Scientist: A leucine on a helix of our target, an ATP-binding protein from Actinomycetes, sits in a hydrophobic patch that extends onto a strand.

The target sequence is: MEVKIGVQNVGRELVLESAQTPDQVAEAVAAALAADNGLLSLLDEKGRRVVVPVAKLAYVEIAEAESRRVGFGAS

The starting nanobody is: EVQLVESGGGLVQAGGSLRLSCVASGISLEGGINAWYRQPPGNERDWVATILSEYTTYADSVKGRFTVSRDNAKNTLYLQMNSLEPEDTATYYCWDLRARIWGQGTLVTVSS

The predicted pose of the binder on its target:
Amino acid sequence: MEVKIGVQNVGRELVLESAQTPDQVAEAVAAALAADNGLLSLLDEKGRRVVVPVAKLAYVEIAEAESRRVGFGAS
Amino acid sequence: EVQLVESGGGLVQAGGSLRLSCVASGISLEGGINAWYRQPPGNERDWVATILSEYTTYADSVKGRFTVSRDNAKNTLYLQMNSLEPEDTATYYCWDLRARIWGQGTLVTVSS
Repeated sequence: MEVKIGVQNVGRELVLESAQTPDQVAEAVAAALAADNGLLSLLDEKGRRVVVPVAKLAYVEIAEAESRRVGFGAS
Repeated sequence: EVQLVESGGGLVQAGGSLRLSCVASGISLEGGINAWYRQPPGNERDWVATILSEYTTYADSVKGRFTVSRDNAKNTLYLQMNSLEPEDTATYYCWDLRARIWGQGTLVTVSS
């Protein structure tokens, strides 16, 4: 599952392939927002950890639409 | 200019319900990350709920009683609060991650 992460003052978004479910990613975001100096920590499919402080986080996009959009083109 | 305006707070008896609204202008809420926080009198601001796209997450203290939702056509975030308890008394703030702004807050007072 593809997750796109925007970071403040960075000219490009981070794109990672996560083995986590959309719900698990959303909970990680919520946990980061709930903590005072929260960090968003996600694992990509290769086991690498992507860590973004909430103070620098601009957006998170869960690519649920990509798995739905390829339904016709899945051959 | 980007602005968030909360409304819907007021005095309610324990067990009652309120629906808070947060109208955004200057920024679209669609697809973004929005949250509700609350600050009880004399205490620190606490996280209440988050909405990311269609995914919602809640603090344990409000699970099953509060529901966050978003109306993209009206650019409005909602917090439906049911089974209110005196401990829910607080100023409620909506928040947008991208703009990193708070609204002015709306006071909710729950009397026993």

How do they meet?

Colleague: Every structure and outcome here is predicted rather than measured. That leucine, target L33, meets binder Y37 and W95. The binder's I33 in CDR1 and L52 in CDR2 cover target V29 and V60, while CDR3 lies along target V54 to A58.

Scientist: With that as the working design, what does I33M+T50D do?

Colleague: It ranks far worse. Binder I33 rested against target V29 and V60, and binder T50 grazed target A30 and L33; now no reliable pose emerges. Burying aspartate's charge could be costly, though methionine may contribute.

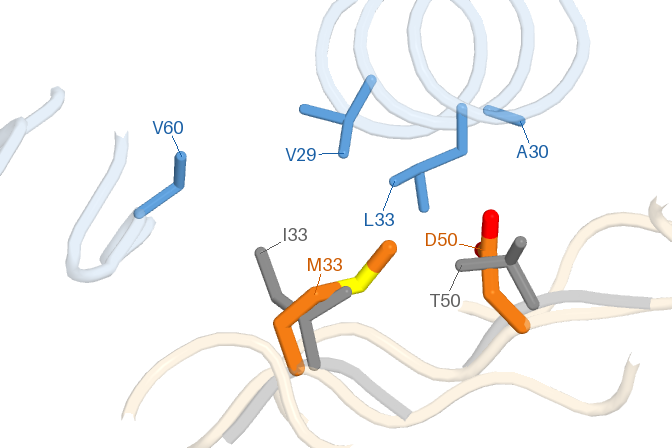
I33M+T50D near target V29, A30, L33 and V60, with old side chains gray, new ones orange and target residues blue. Only one of the repeated predictions is pictured each time, with dashes for its possible hydrogen bonds; the description keeps to bonds found in a majority of the models.

Scientist: And I33E+L52W?

Colleague: It is predicted to bind far worse, with no dependable placement. Both original side chains covered the target's valines, where charge and extra bulk are plausible liabilities.

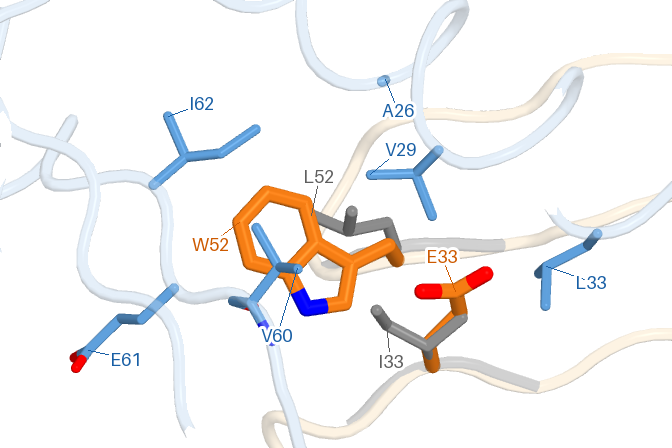
I33E+L52W overlaid on the earlier pose, near target V29, V60 and I62.

Scientist: What about I33P+E54D?

Colleague: It ranks about the same and is not kept. Proline retains target V29 and trades V60 for L33. Binder E54 sat near the like-charged target E64, whereas the shorter aspartate makes no lasting contact.

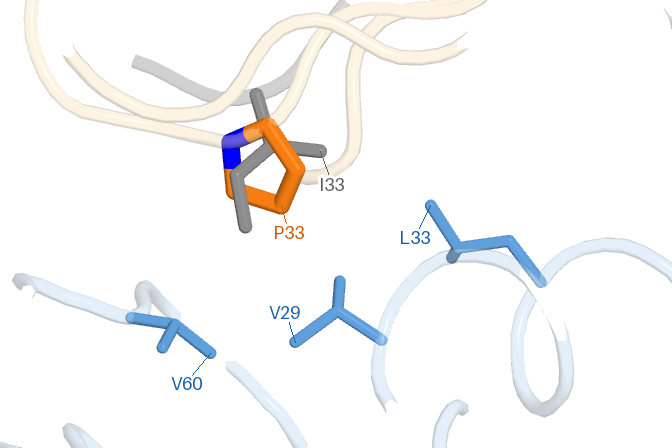
I33P beside target V29, L33 and V60.

Scientist: How does S53I+L97S fare?

Colleague: It is expected to hurt, and the pose becomes uncertain. Binder S53 only brushed target E64, but binder L97 leaned on target L57 and A58, packing that a small polar serine probably cannot supply.

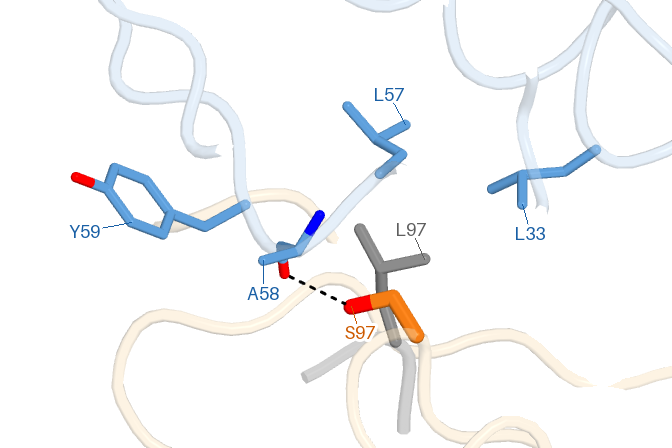
L97S beside target L57, A58 and Y59.

Scientist: And L97M+R100Q?

Colleague: It is predicted to bind far better and becomes the working design. Methionine keeps target L57 and A58, reaches Y59, and hydrogen-bonds through its backbone to target Q8. Glutamine gives up arginine's packing against Q8 but preserves its hydrogen bonds to the target backbone at V54 and L57. Binder W47, W95 and R98 also gain contacts, suggesting better overall seating, though neither edit alone can be credited.

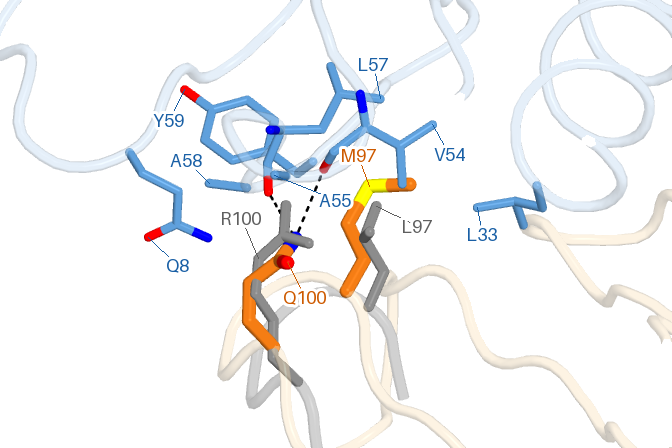
L97M+R100Q among target Q8, V54, L57, A58 and Y59.

Scientist: From there, what does Y55G+R98N do?

Colleague: It is computed to be strongly unfavorable, leaving no convincing pose. Binder Y55 covered target P22, D23, A26 and I62 and hydrogen-bonded to E64; glycine has no side chain to do so. Asparagine might also disturb binder R98's backbone bonds to target Q8 and A58.

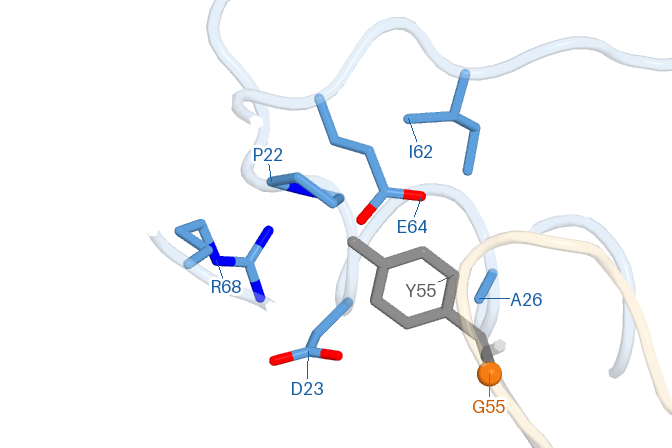
Y55G overlaid on the earlier pose, near target P22, A26, I62 and E64.

Scientist: What about L52Y+R98V?

Colleague: It ranks far worse, and the binder cannot be placed reliably. Tyrosine may crowd leucine's niche among target V29, V60 and I62, while branched valine could strain the CDR3 backbone that bonded to target A58.

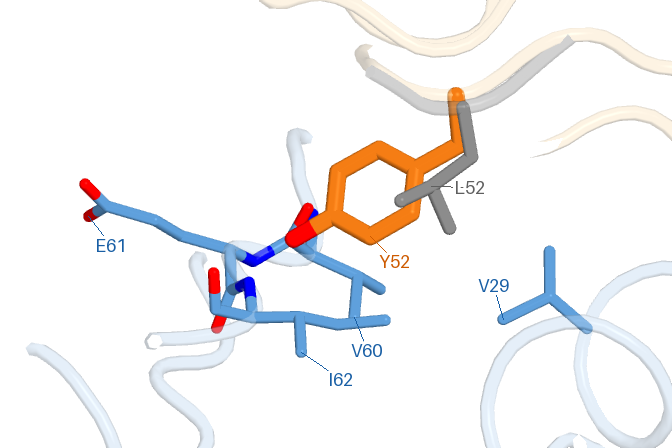
L52Y overlaid on the earlier pose, near target V29, V60 and I62.

Scientist: And T57N+Q100D?

Colleague: It is predicted to bind worse. Asparagine keeps threonine's contacts with target E27 and A30. Aspartate, however, loses the bonds to target V54 and L57 and merely skims Q8. It is shorter than glutamine and cannot donate hydrogen bonds to backbone carbonyls, which may explain the decline.

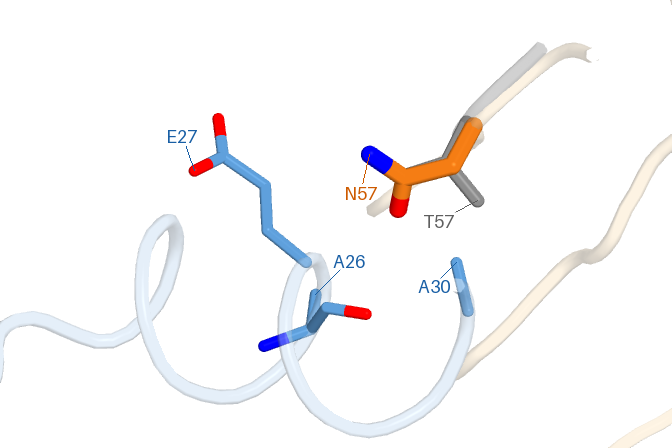
T57N beside target A26, E27 and A30.

Scientist: How does I33L+M97L compare?

Colleague: It ranks worse. Leucine at binder 33 holds target V29 but loses V60. At binder 97, leucine keeps the packing but loses the backbone bond to target Q8, and neighboring binder R98 loses its bond to target A58. Side-chain shape may therefore matter even among similar hydrophobic residues.

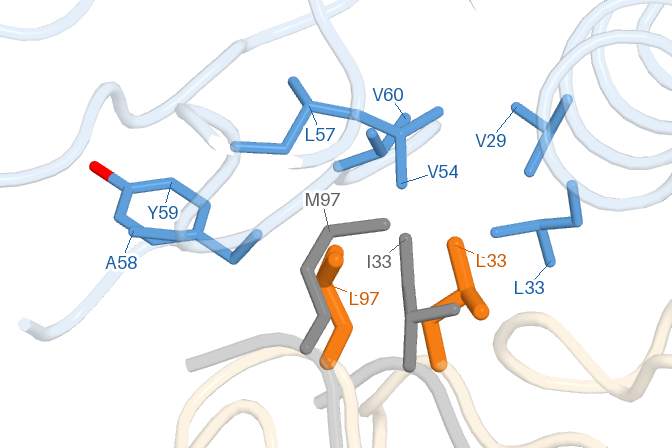
I33L+M97L near target V29, L57, A58, Y59 and V60.

Scientist: What happens with Y55N+R98H?

Colleague: It is computed to be unfavorable. Of tyrosine's broad footprint, asparagine retains only target A26. Histidine keeps the backbone bond to target Q8 but now rests against A58 without bonding to it. Either loss could matter.

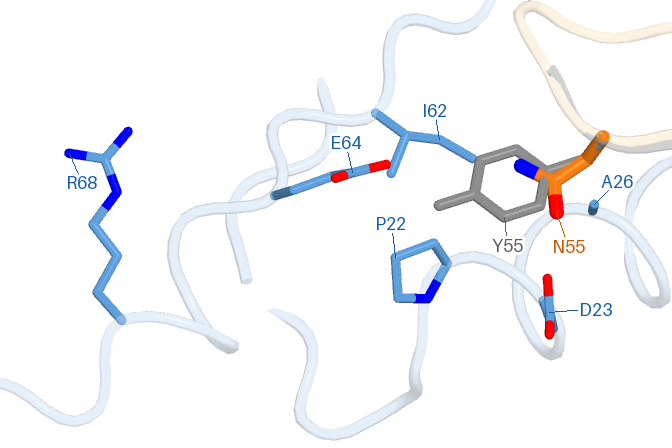
Y55N near target P22, A26, I62 and E64.

Scientist: And I33V+E54K?

Colleague: It is expected to help, and both edits enter the working design. Lysine replaces a like-charge pairing with a salt bridge to target E64. The smaller valine only grazes target V29, L33 and V60. Charge reversal is the likelier explanation, but this trial does not isolate it.

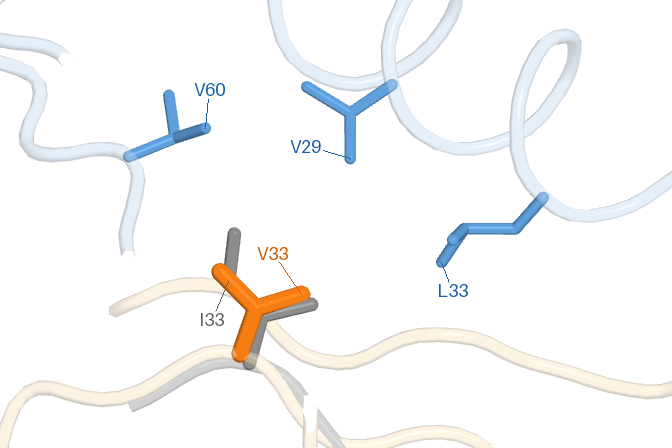
I33V beside target V29, L33 and V60.

Scientist: What does L52I+Y55L do?

Colleague: It is computed to be roughly neutral, so the working design stays. Isoleucine keeps target V60 and I62, exchanging V29 for A26. Leucine preserves tyrosine's packing against target P22, A26 and I62 without its hydrogen bond to E64, suggesting that hydrophobic coverage matters more than the hydroxyl.

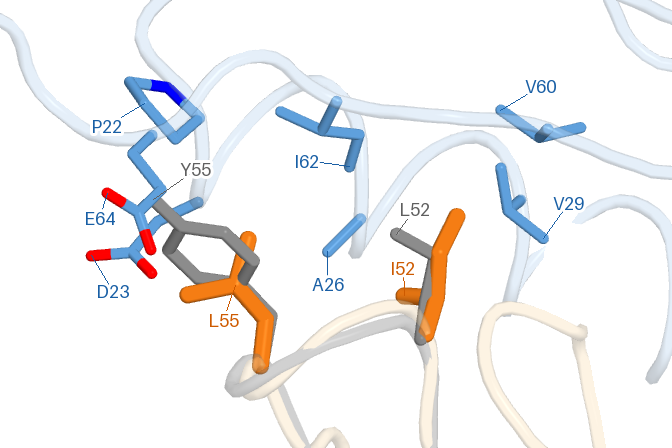
L52I+Y55L among target P22, A26, V29, V60 and I62.

Scientist: How about T50N+L52P?

Colleague: It is predicted to bind far worse, with no trustworthy pose. Binder T50 lay against target L33, and binder L52 against target V29, V60 and I62. Asparagine adds polarity there, while proline may distort CDR2.

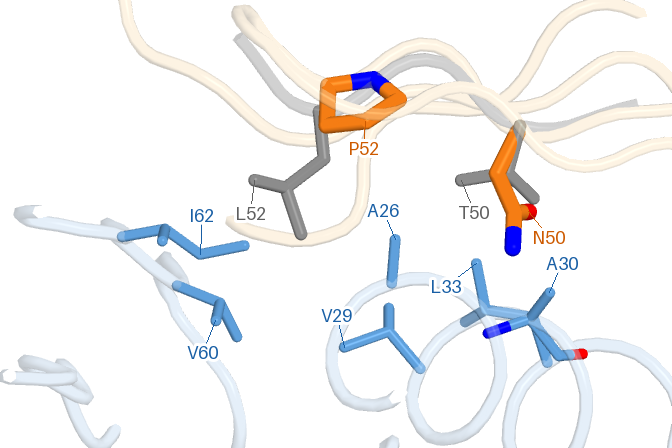
T50N+L52P overlaid on the earlier pose, near target V29, L33, V60 and I62.

Scientist: And S28I+Q100R?

Colleague: It ranks far worse. Neither residue at binder 28 makes steady contact, and arginine keeps glutamine's bonds while adding packing against target Q8. Binder W95 loses target V54, but the contacts do not readily explain so large a drop.

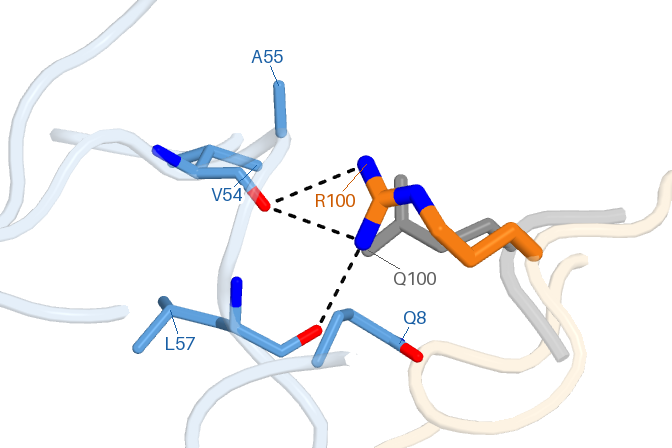
Q100R beside target Q8, V54, A55 and L57.

Scientist: What comes of T50Y+R98K?

Colleague: It is expected to hurt greatly. Tyrosine spreads from target L33 to A26, V29 and A30, even bonding to A26's backbone. Yet binder L52 loses target V29, and binder 97 and 98 both lose their bonds to target Q8. The large ring may displace its neighbors, or lysine may shift CDR3.

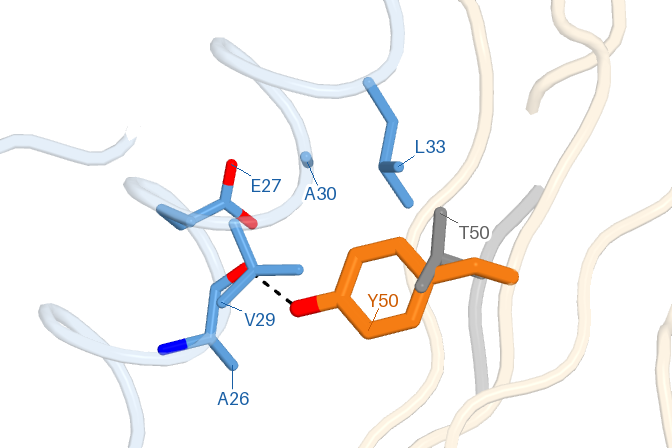
T50Y against target A26, V29, A30 and L33.

Scientist: And T50I+R98Y?

Colleague: It is computed to be highly unfavorable. Isoleucine adds target V29 and A30, and tyrosine preserves arginine's backbone bonds. Binder T57 does lose target E27 and A30, but the cause remains unclear.

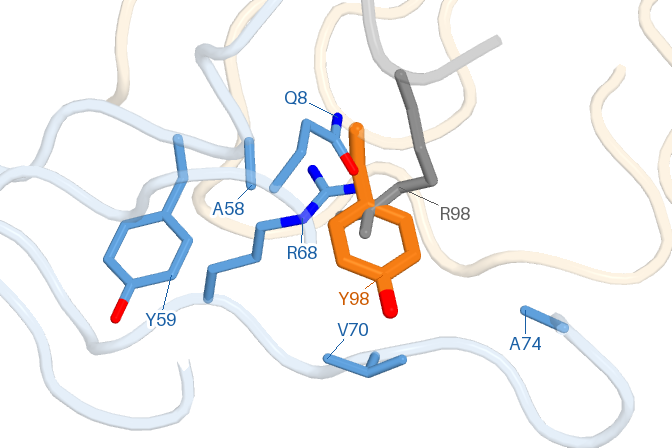
R98Y near target Q8, A58 and Y59.

Scientist: What about V33G+R98F?

Colleague: It ranks far worse, and the docking becomes uncertain. Valine touched the target only lightly, but glycine could leave a gap or loosen CDR1. Phenylalanine might unsettle the loop that bonded to target Q8 and A58.

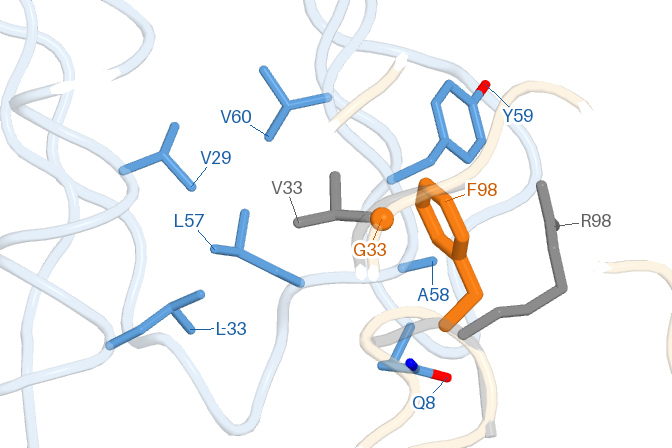
V33G+R98F overlaid on the earlier pose, near target Q8, V29, A58 and V60.

Scientist: How does K54N+Q100F fare?

Colleague: It is predicted to bind much worse. Asparagine loses the salt bridge to target E64. Phenylalanine still meets target A55 but cannot hydrogen-bond to V54 and L57. Both polar losses probably contribute.

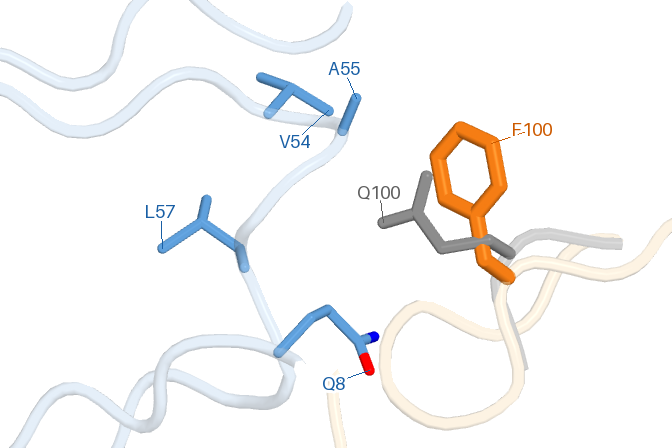
Q100F beside target V54, A55 and L57.

Scientist: And L52M+Y55G?

Colleague: It is expected to hurt severely, and no credible pose remains. Glycine again removes the side chain covering target P22, A26 and I62, a likely cost. Methionine's own fit against target V29 and V60 cannot be judged separately.

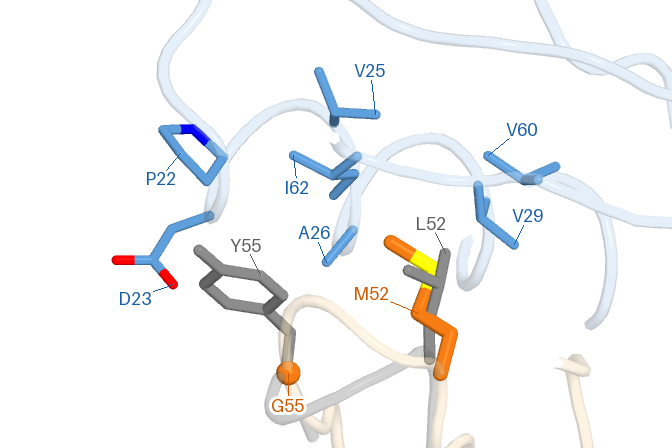
L52M+Y55G overlaid on the earlier pose, near target P22, A26, V29, V60 and I62.

Scientist: Which design is best overall?

Colleague: The one carrying I33V+E54K+L97M+R100Q, which ranks far better than the start and has a confidently predicted interface.

Its sequence is: EVQLVESGGGLVQAGGSLRLSCVASGISLEGGVNAWYRQPPGNERDWVATILSKYTTYADSVKGRFTVSRDNAKNTLYLQMNSLEPEDTATYYCWDMRAQIWGQGTLVTVSS

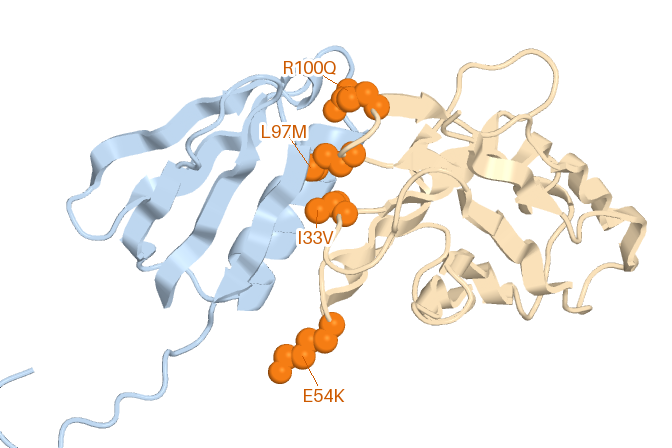
The final complex, with target pale blue, binder pale orange and the I33V+E54K+L97M+R100Q side chains as orange spheres.

Scientist: So what does this target want from a binder?

Colleague: The predictions favor closely fitted hydrophobic packing with polar bonds around it. Binder Y37, W47, T50 and W95 surround target L33. An aliphatic residue at binder 52 and tyrosine or leucine at 55 cover the surface around target V60, I62 and A26, while lysine at binder 54 complements target E64. In CDR3, they favor flexible methionine at 97, the backbone bonds of R98, and glutamine at 100 bonding to the target backbone.

Because the edits came in pairs, individual preferences remain inferences. Still, the predictions argue against acidic residues in the hydrophobic patch, extra bulk at binder 50, aromatics or proline at 52, glycine at 33 or 55, and side chains at 100 that cannot donate hydrogen bonds.